The target is a TonB family C-terminal domain-containing protein from Hymenobacter arizonensis.

Target sequence: MPQRSDGGGKGVDTKKVYDIVELMPALPNGNGGQAISTAIQQALVLPNGEKAEGRAQVEFVVDRKGRVRDVKVLQAPSPGVGKALLAAVAKLPHFTPGMQNGETTNVRIRPFVLLAPPR

Starting binder sequence: MMTARDVLEKFFYRQVKKKAKSDRDFERLKRKVGNFLDWVFVEHTPEEVIRDPNLVRKIVESFITVFGMKESDISEKDIEELISELRKLA

The predicted pose of the binder on its target:
Amino acid sequence: MPQRSDGGGKGVDTKKVYDIVELMPALPNGNGGQAISTAIQQALVLPNGEKAEGRAQVEFVVDRKGRVRDVKVLQAPSPGVGKALLAAVAKLPHFTPGMQNGETTNVRIRPFVLLAPPR
Amino acid sequence: MMTARDVLEKFFYRQVKKKAKSDRDFERLKRKVGNFLDWVFVEHTPEEVIRDPNLVRKIVESFITVFGMKESDISEKDIEELISELRKLA
């Protein structure tokens, strides 16, 4: 596309990591942010005999190419669940990146799952 | 009766109403607020929003960024009132 100076709203800072943008990162064939939490829960493989009760929350950046970076556990019921959570995130497919004003963005997200069976 | 989401929704509807250029634009902005709040509650429980004023401030900051507003468009008084309304749900 040639130059378009007359369409200049504020651009995205491509070095900034945003907490939320107009169009959040999404998994392929996913439907919204809940699909991310669901995919994490479905990929979670716990060690033999470990009870998975409690809040499990992970933080990571989805970069402008849809790749996951800077993964860390924010909360887990046990260290074993925390390790399983990291492994689950590593299994996720590449994301559709977040978008603001028609440009890709780096977005930090913090999905959680509740690991307690229904009564 | 009112949830944390309801309180945030009313607050953000008021903010976007001031910027809407038409009734159709207002309806578009309300849907955008809905999508924004859906994501807030992917990352936070209602209880966290009710109890943590610093989180509420971060949510407002994110809203300003996503909706292309200026920090001056939402006053400190407005933010303090929002925090107070949320705490009434505790």

All structures and outcomes described here are computed predictions; none has been measured in an experiment.

## Design 1

The starting binder is the baseline until another design outranks it. How does it fare with Glu43Ile in helix 2 and His44Ile in the following loop?

Result: It ranks worse, with no reliable binding pose. Glu43 lies against the target's Ile109 and Arg110, forming a salt bridge with Arg110 and a hydrogen bond to its backbone. An isoleucine side chain can make neither bond. His44 only grazes target Phe112, but either change could be responsible.

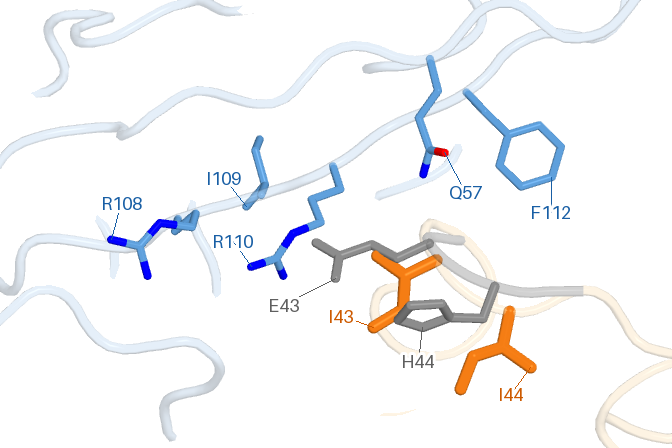
Glu43Ile and His44Ile near target Ile109, Arg110 and Phe112, with old side chains gray, new ones orange and target residues blue. Dashes in these pictures mark polar contacts in a single prediction; the discussion ignores those that don't recur across predictions.

## Design 2

What follows from Phe41His in helix 2 and Glu48Leu in helix 3?

Result: The design ranks about level with the baseline, which stays. The pose shifts, and both a faint contact with target Phe112 and Glu48's salt bridge to target Arg55 disappear. Neither new residue touches the target consistently, so those contacts appear dispensable.

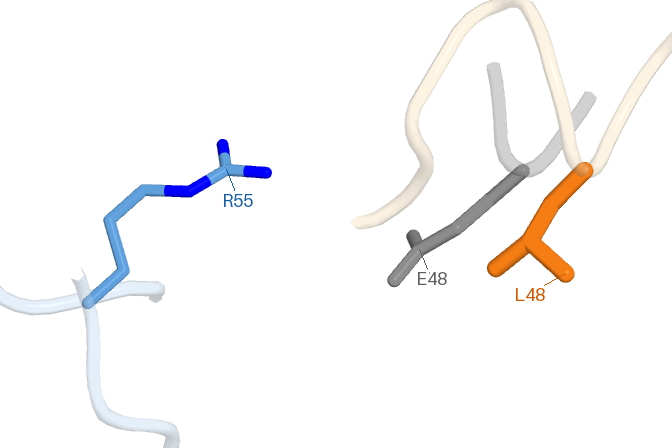
Glu48Leu beside target Arg55.

## Design 3

How does the binder do with Trp39Ile in helix 2 and Ser62Ile in helix 4?

Result: It is a poorer predicted binder and has no dependable pose. Trp39 spans a largely nonpolar target patch of Ile20, Met24, Gly33, Ile36 and Ile109, while Ser62 just brushes target Asp19 and Ile20. Isoleucine probably cannot cover that patch, although the second change may also contribute.

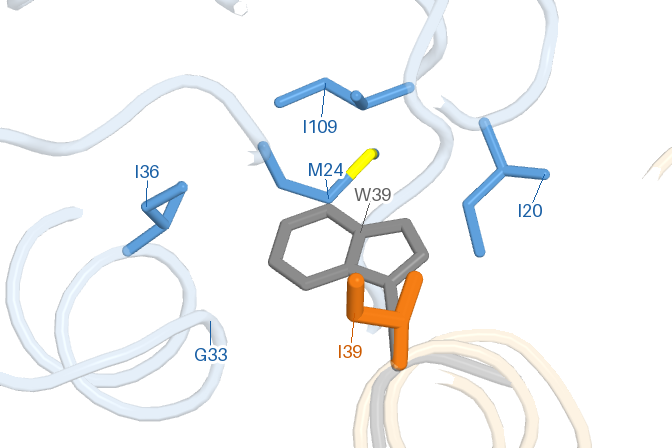
Trp39Ile, overlaid on the baseline pose, with target Ile20, Met24, Gly33, Ile36 and Ile109.

## Design 4

What happens with Lys32Tyr in helix 2 and Thr45Asn in the loop after it?

Result: The pair comes out behind in the prediction, and its placement is uncertain. Lys32 rests against target Glu22 in a salt bridge that neutral tyrosine cannot reproduce. Thr45 makes only glancing contact with target Arg55 and Phe112.

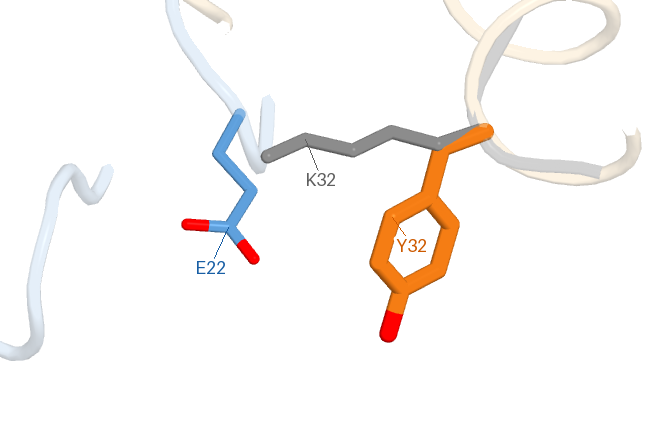
Lys32Tyr, overlaid on the baseline pose, beside target Glu22.

## Design 5

And if Lys32Tyr is combined with the loop change His44Phe?

Result: This design is expected to be a weaker binder, again without a settled pose. It gives up the same bridge to target Glu22 and alters a residue at the edge of target Phe112. Suspicion falls on Tyr32, common to both designs, but it is never tested alone.

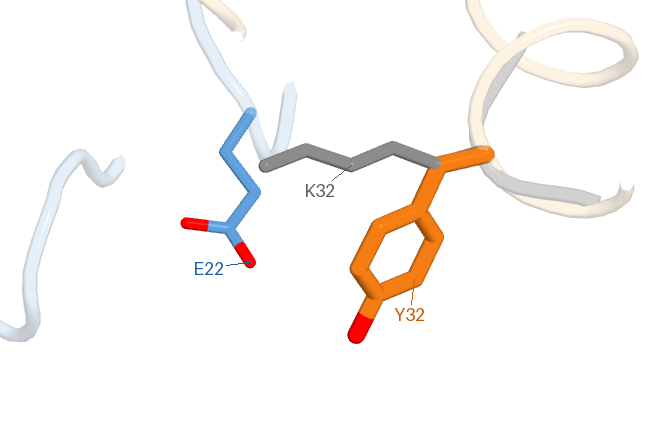
Lys32Tyr from this design, superimposed on the baseline pose near target Glu22.

## Design 6

Where do Val42Tyr in helix 2 and Val66Arg in helix 4 leave the binder?

Result: It ranks worse and cannot be placed reliably. Val42 sits against target Gly33. Val66 touches target Ile20 and Val21, and its backbone hydrogen-bonds to target Gln100. A long, charged arginine plausibly suits that nonpolar spot poorly, though tyrosine's effect cannot be separated out.

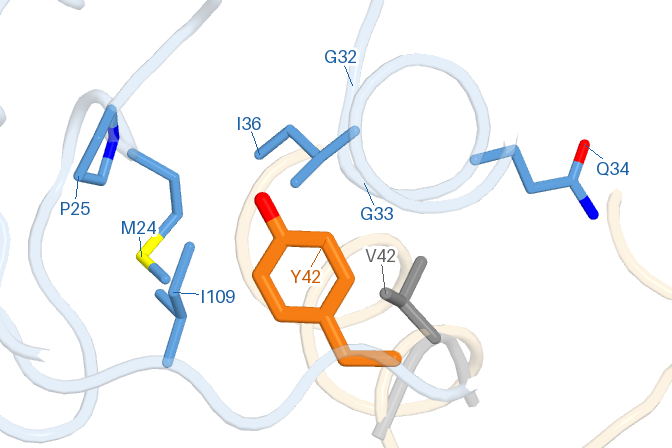
Val42Tyr near target Gly32, Gly33, Gln34 and Ile36.

## Design 7

What is the effect of Trp39Ser together with Val66His?

Result: The binder is predicted to bind more weakly, with no convincing pose. Both original residues lie against target Ile20. Serine removes the broad ring and histidine puts polar atoms beside target Val21, so both may erode the nonpolar contact.

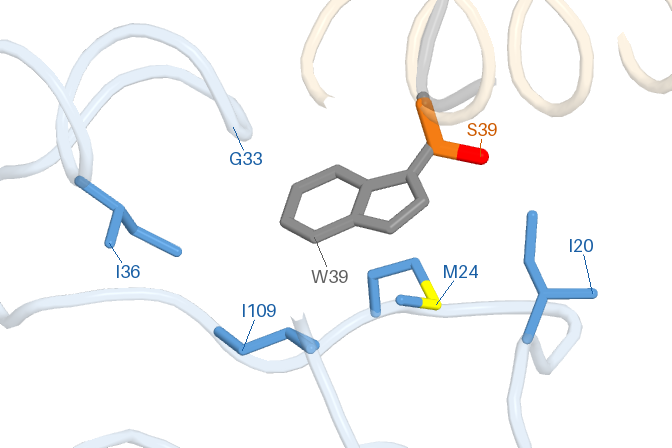
Trp39Ser, overlaid on the baseline pose, with target Ile20, Met24, Ile36 and Ile109.

## Design 8

How does Trp39Met perform by itself?

Result: It ranks worse, and the pose becomes uncertain. Here the loss belongs to position 39 alone. Methionine is hydrophobic but narrow and flexible, which suggests that the target patch around Ile20, Met24 and Gly33 needs tryptophan's broad, rigid surface.

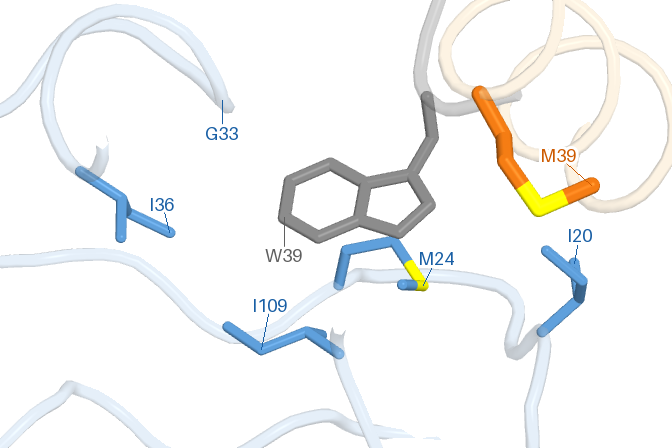
Trp39Met among target Ile20, Met24, Gly33, Ile36 and Ile109.

## Design 9

What do Ser62Asp and Thr65Ile, both in helix 4, bring?

Result: The design comes out ahead in the prediction and becomes the baseline. Ser62 and Thr65 only skim the target's Tyr18–Ile20 stretch, whereas Asp62 and Ile65 both press against its Ile20. Isoleucine is a natural partner for that side chain, but the credit cannot be divided.

The pose shifts, giving the binder's Val42 a backbone hydrogen bond with target Phe112. Lys32 no longer rests on target Glu22, Phe36 leaves target Ile20, and Glu43 loses its salt bridge to target Arg110.

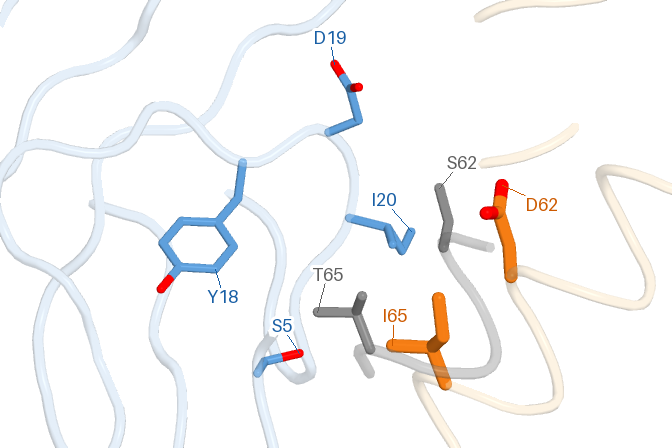
Thr65Ile and Ser62Asp near target Tyr18, Asp19 and Ile20.

## Design 10

With Asp62 and Ile65 in place, what does Glu43Gly do?

Result: The design ranks far worse and has no reliable pose. In the baseline, Glu43 hydrogen-bonds through its backbone to target Arg55 and Gln57, and lies against target Arg110 while bonding to that residue's backbone. Glycine removes the side chain and may loosen the end of helix 2.

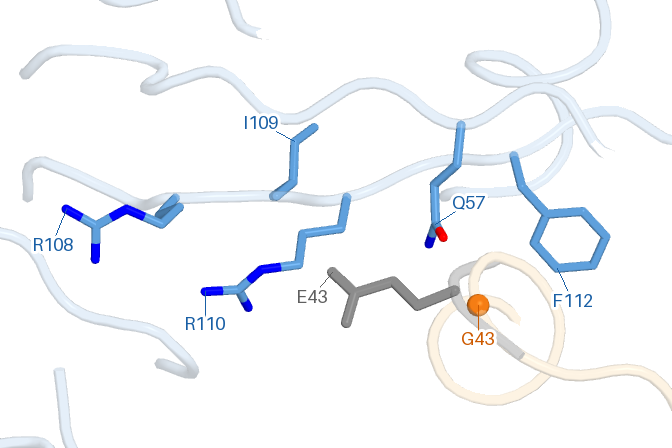
Glu43Gly near target Gln57, Ile109, Arg110 and Phe112.

## Design 11

What if Glu43Gly is accompanied by Val42Phe?

Result: This is a far better predicted binder, and both changes enter the baseline. Phe42 contacts target Gly33 and Pro111 as valine did, though the backbone bond to target Phe112 goes. Gly43 keeps a backbone hydrogen bond to target Gln57. In the shifted pose, the binder's Phe36 and Trp39 gain contact with target Ile20, and Trp39 reaches target Gly32. Trp39 leaves target Ile109, and Glu48's bridge to target Arg55 is lost.

Phe42 is the only difference from Design 10, so it accounts for the reversal. Its ring probably fills the space over target Gly33, which has no side chain. Whether Gly43 helps it remains unknown.

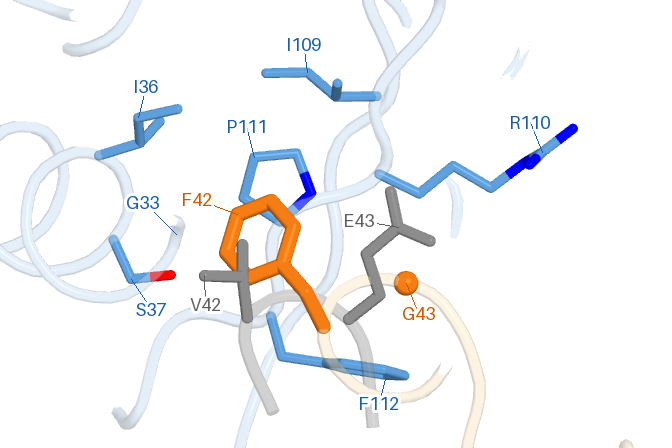
Val42Phe and Glu43Gly near target Gly33, Ile109, Arg110, Pro111 and Phe112.

## Design 12

How does this baseline respond to Phe42Val and Asp62Tyr?

Result: It falls far behind in the prediction and loses its defined pose. Tyr62 removes a negative charge close to target Asp19 but adds bulk. Val42 withdraws the ring from target Gly33 and Pro111 and recreates Design 10's pairing with Gly43, which may be explanation enough.

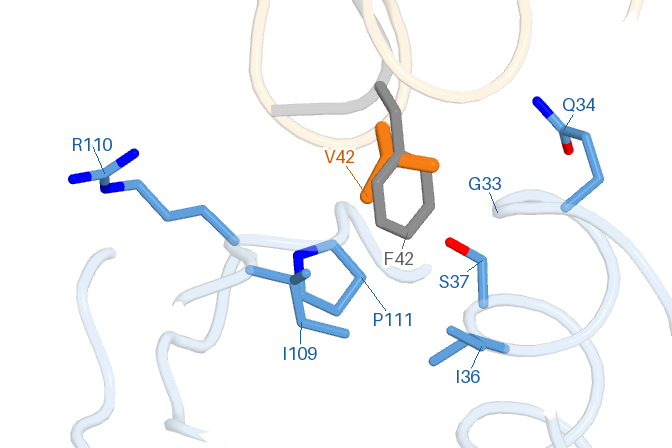
Phe42Val near target Gly33, Ile36, Ile109 and Pro111.

## Design 13

What about Phe42Ile with Gly43Asp?

Result: The binder is predicted to bind much more weakly, and its position is unresolved. Branched isoleucine may not cover target Gly33 and Pro111 as a flat ring does. Aspartate also adds a charge where Gly43's backbone meets target Gln57, so the cause is ambiguous.

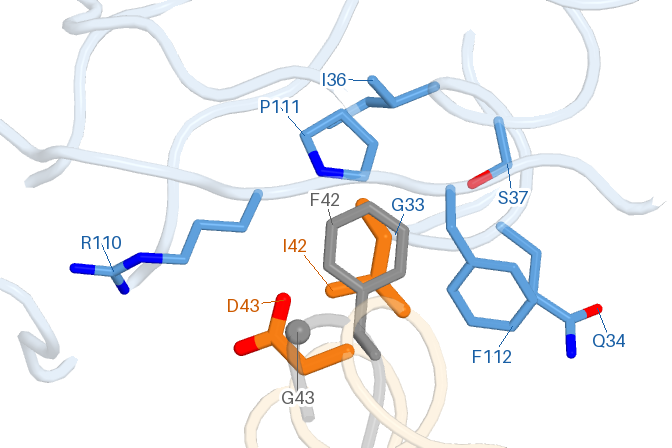
Phe42Ile and Gly43Asp near target Gly33, Arg110, Pro111 and Phe112.

## Design 14

What difference does Asp78Glu in helix 5 make?

Result: The ranking is essentially unchanged, and the baseline keeps Asp78. Neither acidic residue has lasting contact with the target. The binder's Val40 loses touch with target Ile20 at no evident cost.

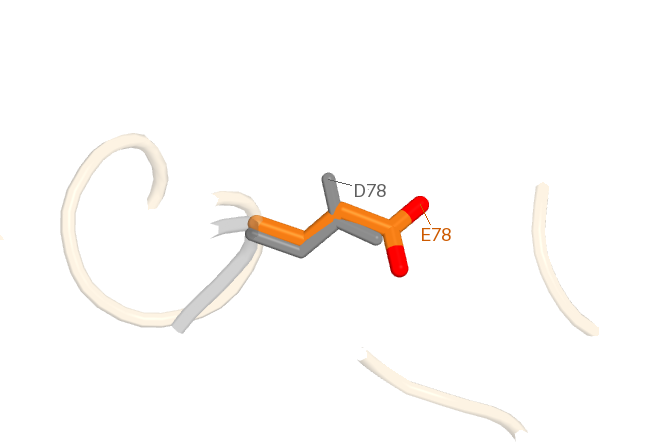
Asp78Glu, with no target residue close enough to be drawn.

## Design 15

How do Phe36Met in helix 2 and Asp62Thr in helix 4 fare?

Result: They give a much poorer predicted binder. Thr62 removes the like charge near target Asp19 and contacts target Ile20, but Met36 only grazes Ile20, where Phe36 lay firmly. The binder's Val40 also leaves that residue, and Ile65 loses its contact with target Tyr18 and its backbone bond to target Gln100. Either change may have loosened this cluster.

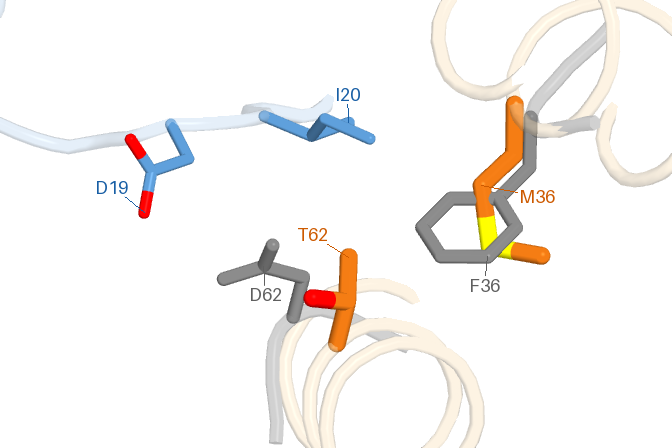
Asp62Thr and Phe36Met near target Asp19 and Ile20.

## Design 16

What is the outcome of His44Phe with Asp62Asn?

Result: The design ranks far worse. Phe44 lies against target Arg110, which histidine only brushed. Asn62 sheds the charge near target Asp19, touches target Ile20 and hydrogen-bonds to its backbone. These contacts look favorable and do not explain the drop.

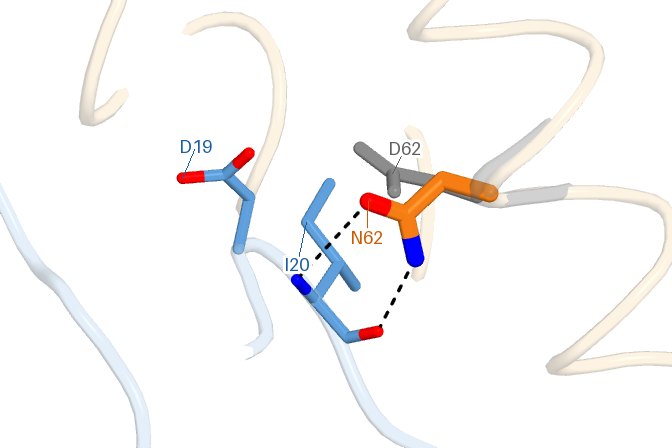
Asp62Asn beside target Asp19 and Ile20.

## Design 17

What does Phe42Gly do as a single change?

Result: The design is expected to be a much weaker binder, with no trustworthy pose. No side chain remains at position 42 to meet target Gly33 and Pro111, and consecutive glycines may destabilize helix 2. This supports an anchoring role for the ring.

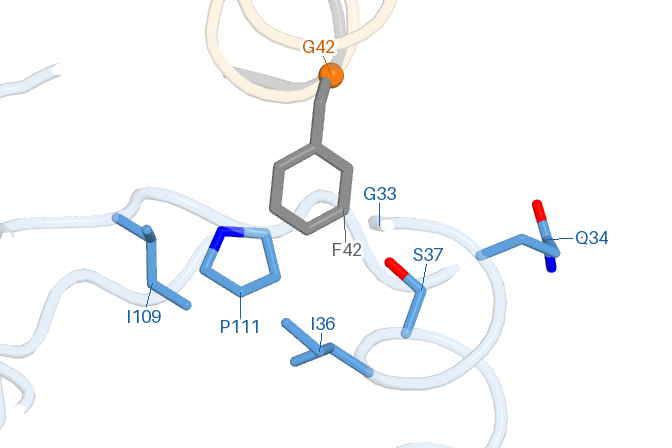
Phe42Gly, overlaid on the baseline pose, near target Gly33, Ile109 and Pro111.

## Design 18

How does Asp62Ser, a return to the starting residue, compare?

Result: It is predicted to bind more tightly and becomes the baseline. Ser62 touches target Asp19 and Ile20 only lightly, and the binder's Lys58 loses a salt bridge to Asp19. Relief of repulsion between the aspartates probably outweighs that loss. Tyrosine, threonine and asparagine also removed the charge, but each is larger and came with another change. In hindsight, Ile65 is the likelier source of Design 9's gain.

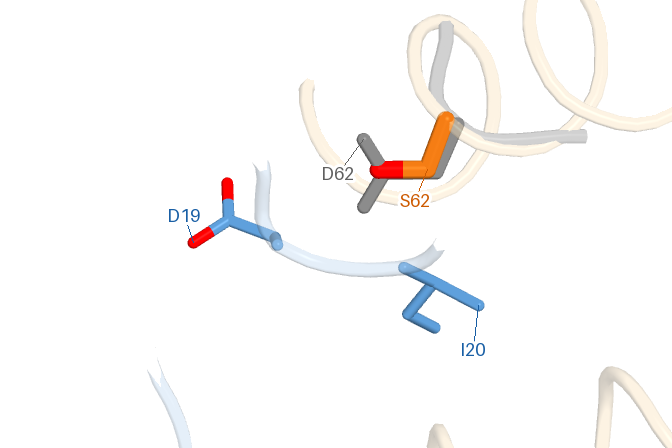
Asp62Ser beside target Asp19 and Ile20.

## What the target wants

Design 18 is the best overall, ranking far better than the start with a confidently predicted interface. It carries Val42Phe, Glu43Gly and Thr65Ile.

Final binder sequence: MMTARDVLEKFFYRQVKKKAKSDRDFERLKRKVGNFLDWVFFGHTPEEVIRDPNLVRKIVESFIIVFGMKESDISEKDIEELISELRKLA

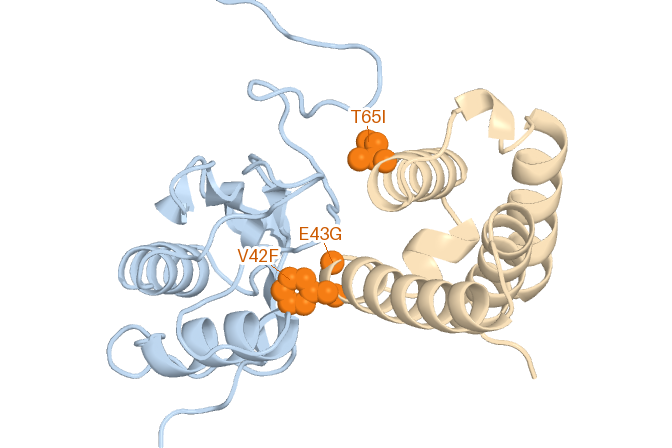
The final complex, with the target pale blue, the binder pale orange and side chains that differ from the start as orange spheres.

The predictions favor a nonpolar surface around target Ile20, supplied by the binder's Phe36, Trp39, Val40 and Val66, with Val66 also meeting target Val21. They favor broad aromatic rings in helix 2: Trp39 over target Met24, Gly32 and Gly33, and Phe42 against target Gly33, Ile109 and Pro111.

At the margins, hydrophobic Ile65 lies against target Tyr18 and Gln100, with a backbone hydrogen bond to the latter. Gly43's backbone bonds to target Gln57, while the binder's His44 and Thr45 rest on target Arg110 and Phe112, respectively. Small, neutral serine is favored at binder position 62.

The predictions argue against smaller side chains at binder positions 39 and 42, glycine at 43 without Phe42, and a negative charge facing target Asp19. Designs that replace Phe36, His44 or Val66 also rank worse, though always with a second change that could be responsible.